A lysine on one of the target's helices is the most distinctive feature of this site: the starting antibody meets it with a pair of aspartates, a tyrosine and a leucine. The target is an SRPBCC family protein from Alphaproteobacteria, possibly a single domain of it, and the binder is an Fv with a heavy chain (HC) and a light chain (LC). Nobody has measured binding here, and every structure and outcome is computed.

Target sequence: MTDQYAHICSTRVRCPVENIEEFLTSPQKLNQWAVGMGATVMREDGLIEGHSEATGKPIFARIDLDPVHHTIYYHLGDAPECLVPRIVIQIKSEDIVESGDGTNVISMTAWRQDTMTDERWNQLKTLHEKEIKEVRRLIVESQGY

Starting Fv: VH: DVQLKQSGPGLVQPSQSLSITCTVSGFSDTDGATHWVRQSPGKGLEWLGVILADDSTIYNAAFISRLTISKDNSKSQVFFKMNSLQANDTGIYYCGRPDEDDNNIYWGQGTSVTVSS VL: DIQMTQTTSSLSASLGDRVTISCRASQDIVLYLNWYQQKPDGTVKLLIYYADDLASGVPSRFSGSGSGTDYSLTISNLEQEDIATYFCQQSRNFIYTFGGGTKLEIK

Predicted starting complex, target first:
Amino acid sequence: MTDQYAHICSTRVRCPVENIEEFLTSPQKLNQWAVGMGATVMREDGLIEGHSEATGKPIFARIDLDPVHHTIYYHLGDAPECLVPRIVIQIKSEDIVESGDGTNVISMTAWRQDTMTDERWNQLKTLHEKEIKEVRRLIVESQGY
Amino acid sequence: DVQLKQSGPGLVQPSQSLSITCTVSGFSDTDGATHWVRQSPGKGLEWLGVILADDSTIYNAAFISRLTISKDNSKSQVFFKMNSLQANDTGIYYCGRPDEDDNNIYWGQGTSVTVSS
Amino acid sequence: DIQMTQTTSSLSASLGDRVTISCRASQDIVLYLNWYQQKPDGTVKLLIYYADDLASGVPSRFSGSGSGTDYSLTISNLEQEDIATYFCQQSRNFIYTFGGGTKLEIK
């Protein structure tokens, strides 16, 4: 049965939490791993301006890090004043997941907008499952081990 | 249902300009990105540029000095103009447009362009 | 900037065969890889987007795979209508870069 409200995917990575956060909050890296947003530039007000790969229309983004709870909010919208948190990434440290070897868990949550068709929602879930694997791969490669 | 129809001349003399009109129909959103590519004899496809929904353009650096892409959303038309054509510009020119509804990219039928010397 | 390489320019195969076409990017394209079919009449059609997702209306005998810099298109159970030239294309930041193409012929 297809989930109708929210989707969560996750991955494990042996990498310090601070390095994971640095990767995930980089506007330049966002363009690499976040499917659907291209041709990004950083504005003077700190917002990211890009274009939807599907429509070519402007998209605005803001990345907010809560370093206490290791939570990253990706706010998206079609205007700078209309941003909402579309995606949330949480990092669960080795202490929480009891890995014992420096392995942390990254989870990504997205919520369905009421205007999404079932087809669009299923495509989004599939894309996010691929995205989280690419995020892990890119983080691992950036560590140089 | 979704169609991109291209019009424009098939034979162009050296140093003249090429103009192609791409008429877009059947998309639920009438304003979107339109790409232009060409295929030269004996070569693969070569990307030329794109016009985005907000009229911003990105051009292949090799063509930026002589290529202009523009549009008229009221007529659902995208315009391609390339100046100073030479014999090695002979090929088939295509417009293409992504469609968010089905994650597809739709292409026009192509415009065969011959630059005779 | 990103170069796309298809080292095999031509393939011959029999009906019913399974064929695989390879594509390499000059740098990591993070699954931003499409596959196109161009029929002999010049018609261009998207087959695969985002490395392995089938475009609407594409038969399931087509499949994609790969990551990083190395990608493949596979056609299982080759049919007569599959005679075409196949192109890979990267799509990062709205810049499309195409491979040189692989022409598929039936023996």

Numbering runs sequentially along each chain, and residues without an HC or LC label belong to the target. The lysine is Lys130, and its helix, which also bears Gln123, Glu134 and Arg137, mainly faces the LC. The HC covers the turn between two strands, from His51 to Pro58.

The first mutant has leucine in place of HC Asp54, a CDR-H2 residue that hydrogen-bonds to His51 and rests on Pro58. Against the target, it is predicted to perform far worse than the starting design, which remains our working design. No reliable pose emerges. Leucine cannot make the histidine bond, which may be what it lacks.

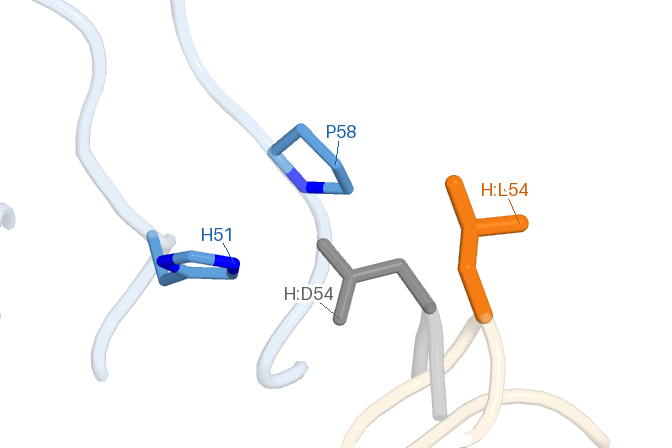
Leucine in place of HC Asp54 near His51 and Pro58, laid onto the earlier pose, with the old side chain gray, the new one orange and target residues blue. Only one of the repeated predictions is pictured each time, with dashes for its possible hydrogen bonds; the discussion ignores those that don't recur across predictions.

Next come tryptophan in place of HC Ile58, which has no consistent target contact, and alanine in place of LC Val30, which packs against Glu134 and Leu138. Carrying both, the binder is impaired in predicted binding, and neither is kept. The tryptophan only grazes Ala39, and the alanine hardly reaches Gln32, Glu134 and Arg137. Lost packing is plausible, but either mutation could be responsible.

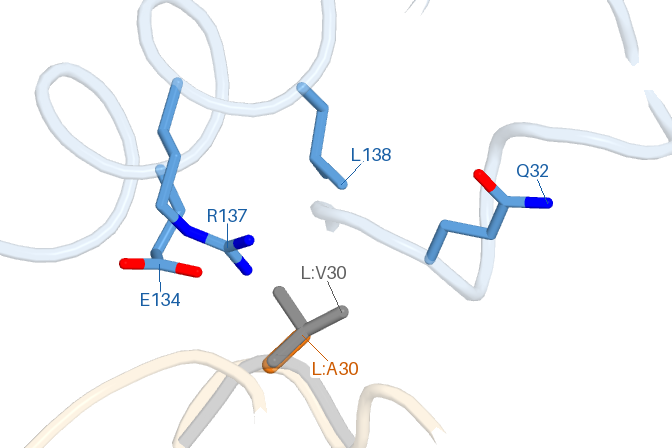
Alanine in place of LC Val30, with Gln32, Glu134, Arg137 and Leu138.

Another mutant combines aspartate in place of HC Asn103, which hydrogen-bonds to Gln123, with valine in place of LC Asn93, which bonds to Asn31 and the Ala39 backbone. Modelled affinity falls steeply, and the pair is dropped. There is no trustworthy pose to inspect, and with polar contacts altered on both chains we cannot divide the blame.

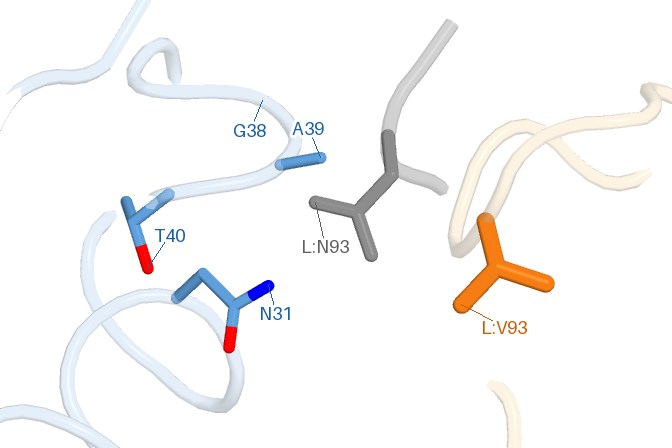
Valine in place of LC Asn93, with Asn31, Gly38, Ala39 and Thr40.

Tyrosine in place of HC Asp54 revisits the residue touching His51 and Pro58. This mutant is predicted to perform worse than the working design and is set aside. The ring packs on Pro58, but the His51 bond is gone, as are the hydrogen bonds of LC Asn93. Packing on the proline apparently does not replace what aspartate offers.

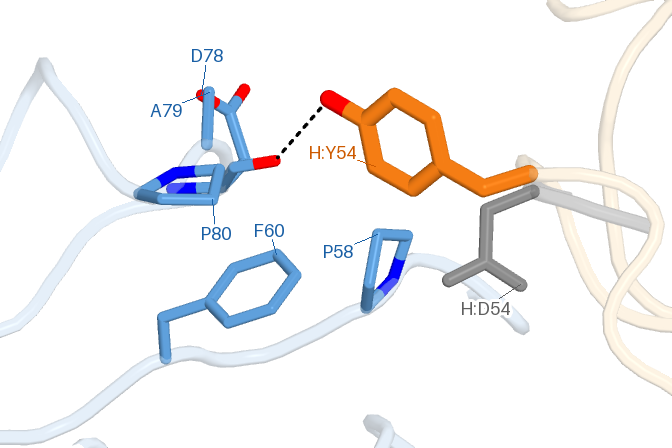
Tyrosine in place of HC Asp54, with the old binder laid onto the new pose, showing Pro58, Phe60, Asp78, Ala79 and Pro80.

In CDR-L1, glutamine goes in place of LC Tyr32, whose ring lies against Glu53. Predicted binding improves, and this becomes the working design. The glutamine packs on Val35 and hydrogen-bonds to Glu53, so a slimmer, flexible amide may suit this partly charged spot better than a ring. Elsewhere, HC Asp101 gains a salt bridge to Arg120, while LC Asn93 loses its hydrogen bonds.

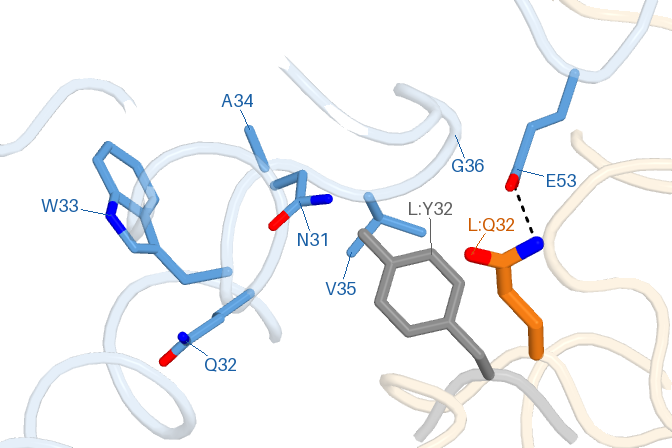
Glutamine in place of LC Tyr32, with target residues Asn31 through Gly36 and Glu53.

Serine in place of LC Asp53, in CDR-L2, alters a salt-bridge partner of Lys130. Computed affinity holds about steady, and the aspartate stays. The serine hydrogen-bonds to the lysine, and with LC Asp52 still supplying a charge, that seems sufficient in this background.

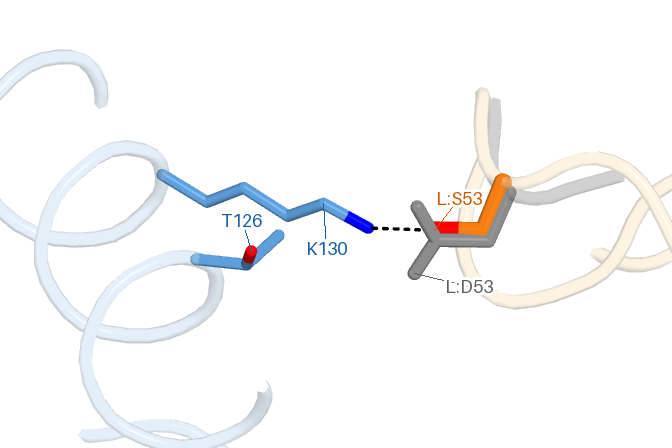
Serine in place of LC Asp53, with Thr126 and Lys130.

Glutamine in place of LC Asp53 changes the same salt bridge. This mutant is expected to perform far worse than the working design and is discarded. The longer side chain packs on Thr126 without bonding to Lys130, probably leaving the lysine less well satisfied. The bridge from HC Asp101 to Arg120 also disappears.

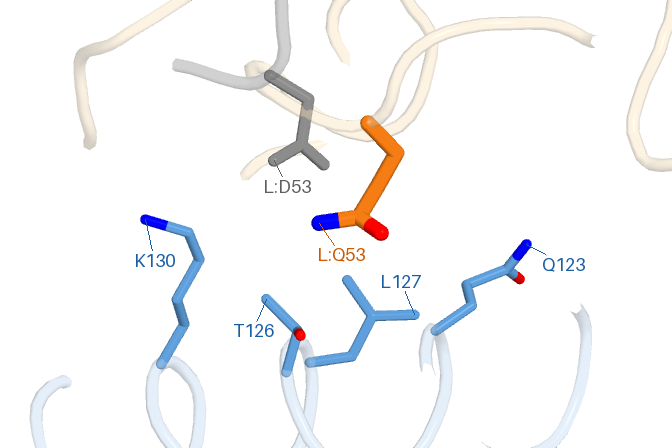
Glutamine in place of LC Asp53, with Gln123, Thr126, Leu127 and Lys130.

In CDR-H3, we have lysine in place of HC Pro98, which packs on Ala54, together with methionine in place of HC Asn103, which by now only brushes Leu127. Carrying these, the binder improves in predicted binding, and both enter the working design. The lysine forms a salt bridge with Glu53, and the methionine lies against Gln123. A countercharge and added packing are both reasonable explanations, but neither mutation is tested alone.

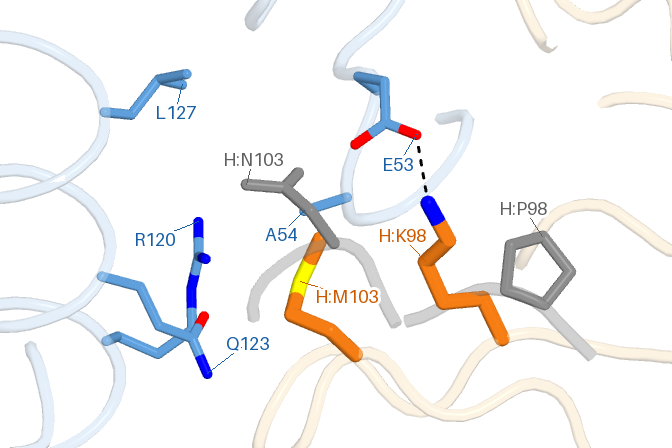
Lysine in place of HC Pro98 and methionine in place of HC Asn103, with Glu53, Ala54, Arg120, Gln123 and Leu127.

Serine in place of LC Asp53 now returns in this new background, where the aspartate still pairs with Lys130. Modelled affinity drops sharply, so the aspartate is retained. The serine makes the same hydrogen bond as before, and the contacts do not explain the different result. A mutation tolerated in one design may not transfer to the next.

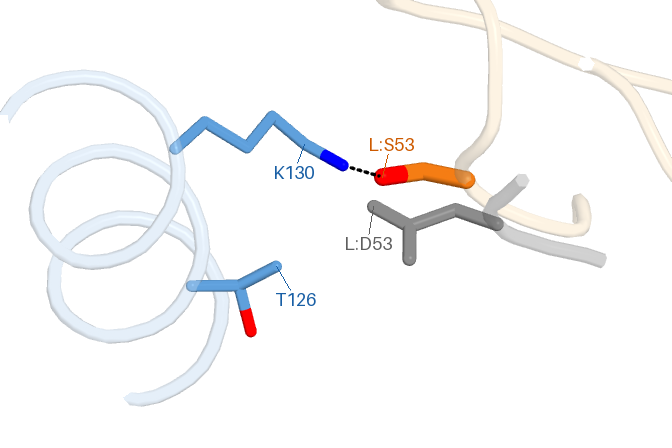
Serine in place of LC Asp53, shown beside Thr126 and Lys130.

Then comes glutamine in place of LC Asp28, which bridges to Arg137 but also sits near the like charges of Glu134 and Glu141. It is predicted to perform worse than the working design and is not kept. The glutamine makes only glancing contacts, and HC backbone bonds to Thr55 and Gly56 are lost. The salt bridge may be worth more than the repulsion costs.

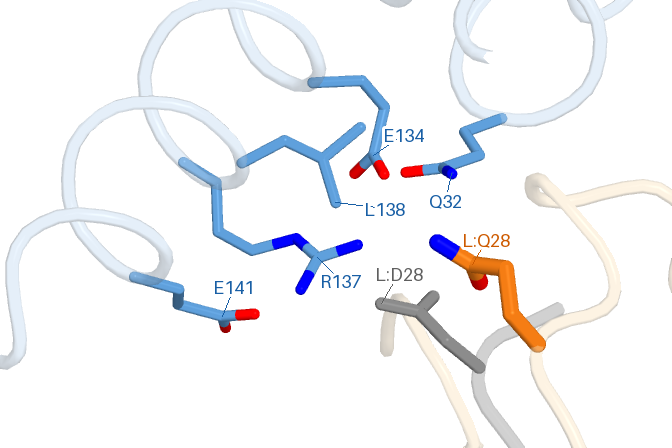
Glutamine in place of LC Asp28, with Gln32, Glu134, Arg137, Leu138 and Glu141.

Isoleucine in place of HC Ala33 changes a CDR-H1 residue whose backbone hydrogen-bonds to that of Thr55. With it, predicted binding improves, and it joins the working design. The isoleucine packs on Thr55 and Gly56, where the glycine's lack of a side chain presumably leaves room. HC Lys98 adds a bond to the Glu53 backbone, and HC Met103 reaches Ala54. This closer fit seems to outweigh the loss of salt bridges from HC Asp29 and HC Asp31 to Lys57.

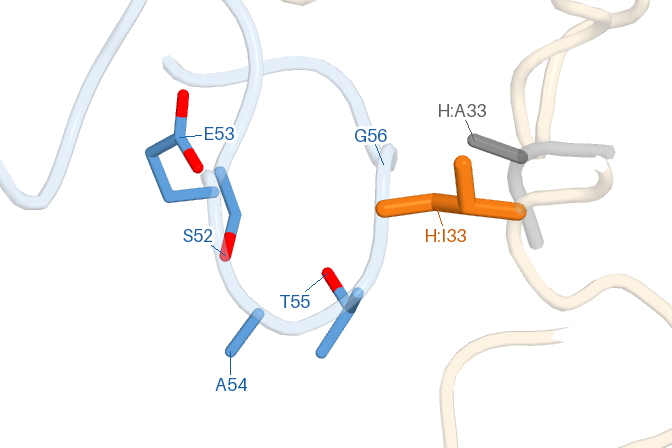
Isoleucine in place of HC Ala33, with Ser52, Glu53, Ala54, Thr55 and Gly56.

Lysine in place of HC Asp54 reverses the charge beside His51 and Pro58. Computed affinity falls a long way, and the mutation is dropped. The lysine finds no lasting contact with the target. Like leucine and tyrosine, it fails to reproduce the His51 bond, suggesting that this position needs a short hydrogen-bond acceptor.

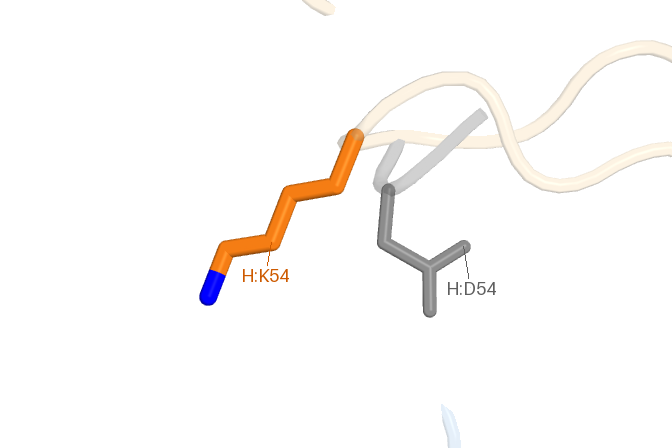
Lysine in place of HC Asp54, with the old binder laid onto the new pose.

In CDR-L3, leucine goes in place of LC Asn93, which in the working design again bonds to Asn31 and the Ala39 backbone. This mutant is predicted to perform worse and is left behind. Leucine packs on Asn31, Gly38 and Ala39 but cannot hydrogen-bond through its side chain, and neighboring LC Arg92 loses its bonds to Asn31 and Gln32. The patch appears to prefer a polar partner, consistent with the earlier mutant containing valine.

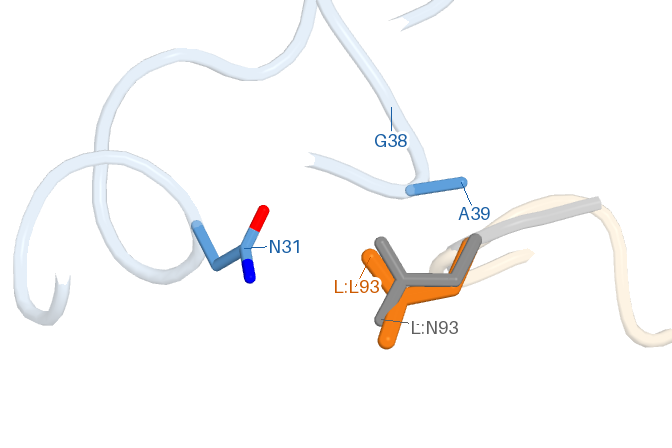
Leucine in place of LC Asn93, with Asn31, Gly38 and Ala39.

Serine in place of LC Val30 changes a residue now packed against Gln32, Val35, Glu134 and Leu138. Carrying it, the binder is essentially unchanged in predicted binding, and valine stays. Serine hydrogen-bonds to Glu134 and the Gln32 backbone, apparently compensating for the lost packing in a way alanine could not.

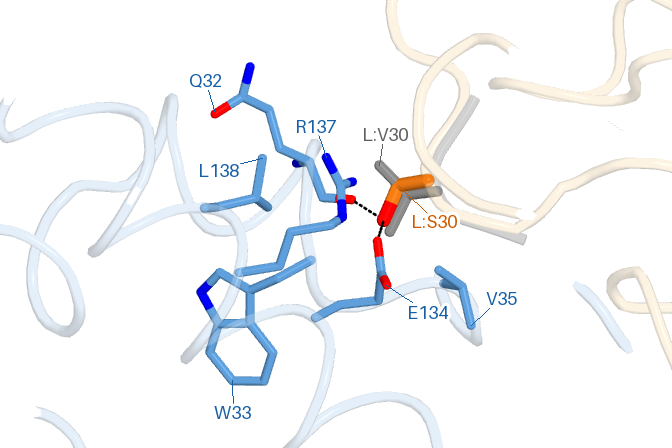
Serine in place of LC Val30, with Gln32, Trp33, Val35, Glu134, Arg137 and Leu138.

The best design overall carries LC Gln32 with HC Ile33, HC Lys98 and HC Met103. It is predicted to bind far better than the start, with a confidently modelled interface.

Final Fv: VH: DVQLKQSGPGLVQPSQSLSITCTVSGFSDTDGITHWVRQSPGKGLEWLGVILADDSTIYNAAFISRLTISKDNSKSQVFFKMNSLQANDTGIYYCGRKDEDDMNIYWGQGTSVTVSS VL: DIQMTQTTSSLSASLGDRVTISCRASQDIVLQLNWYQQKPDGTVKLLIYYADDLASGVPSRFSGSGSGTDYSLTISNLEQEDIATYFCQQSRNFIYTFGGGTKLEIK

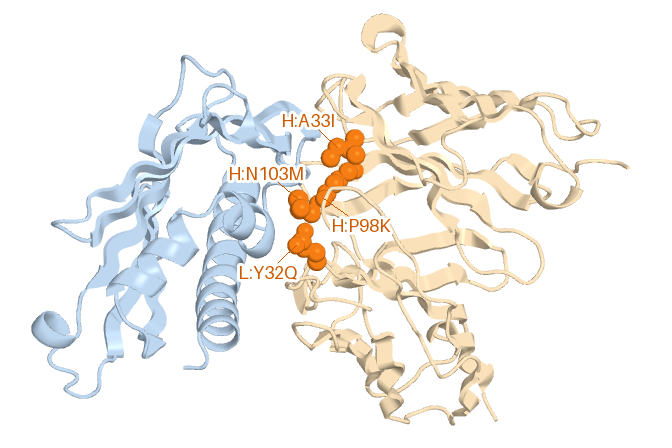
The final complex, with the target pale blue, the binder pale orange and the side chains that differ from the start as orange spheres.

What the predictions favor is a close fit around the target's turn, with well-placed polar partners nearby. Thr55 and Gly56 suit a branched hydrophobic residue at HC position 33, and His51 wants the aspartate at HC position 54. Lysine at HC position 98 answers Glu53 and methionine at HC position 103 covers Ala54 and Gln123, though these are supported only as a pair. Glutamine is preferred to tyrosine at LC position 32, where it ends up packing on Val35.

On the helix, the models favor keeping LC Asp52 and LC Asp53 against Lys130, and LC Asp28 against Arg137. LC Asn93 suits Asn31 and the Ala39 backbone, while LC position 30 accepts either valine's packing or serine's hydrogen bonds. They argue against hydrophobic, aromatic or positive replacements for HC Asp54, against neutralizing LC Asp28 or LC Asp53, and against trading the amide of LC Asn93 for hydrophobic bulk.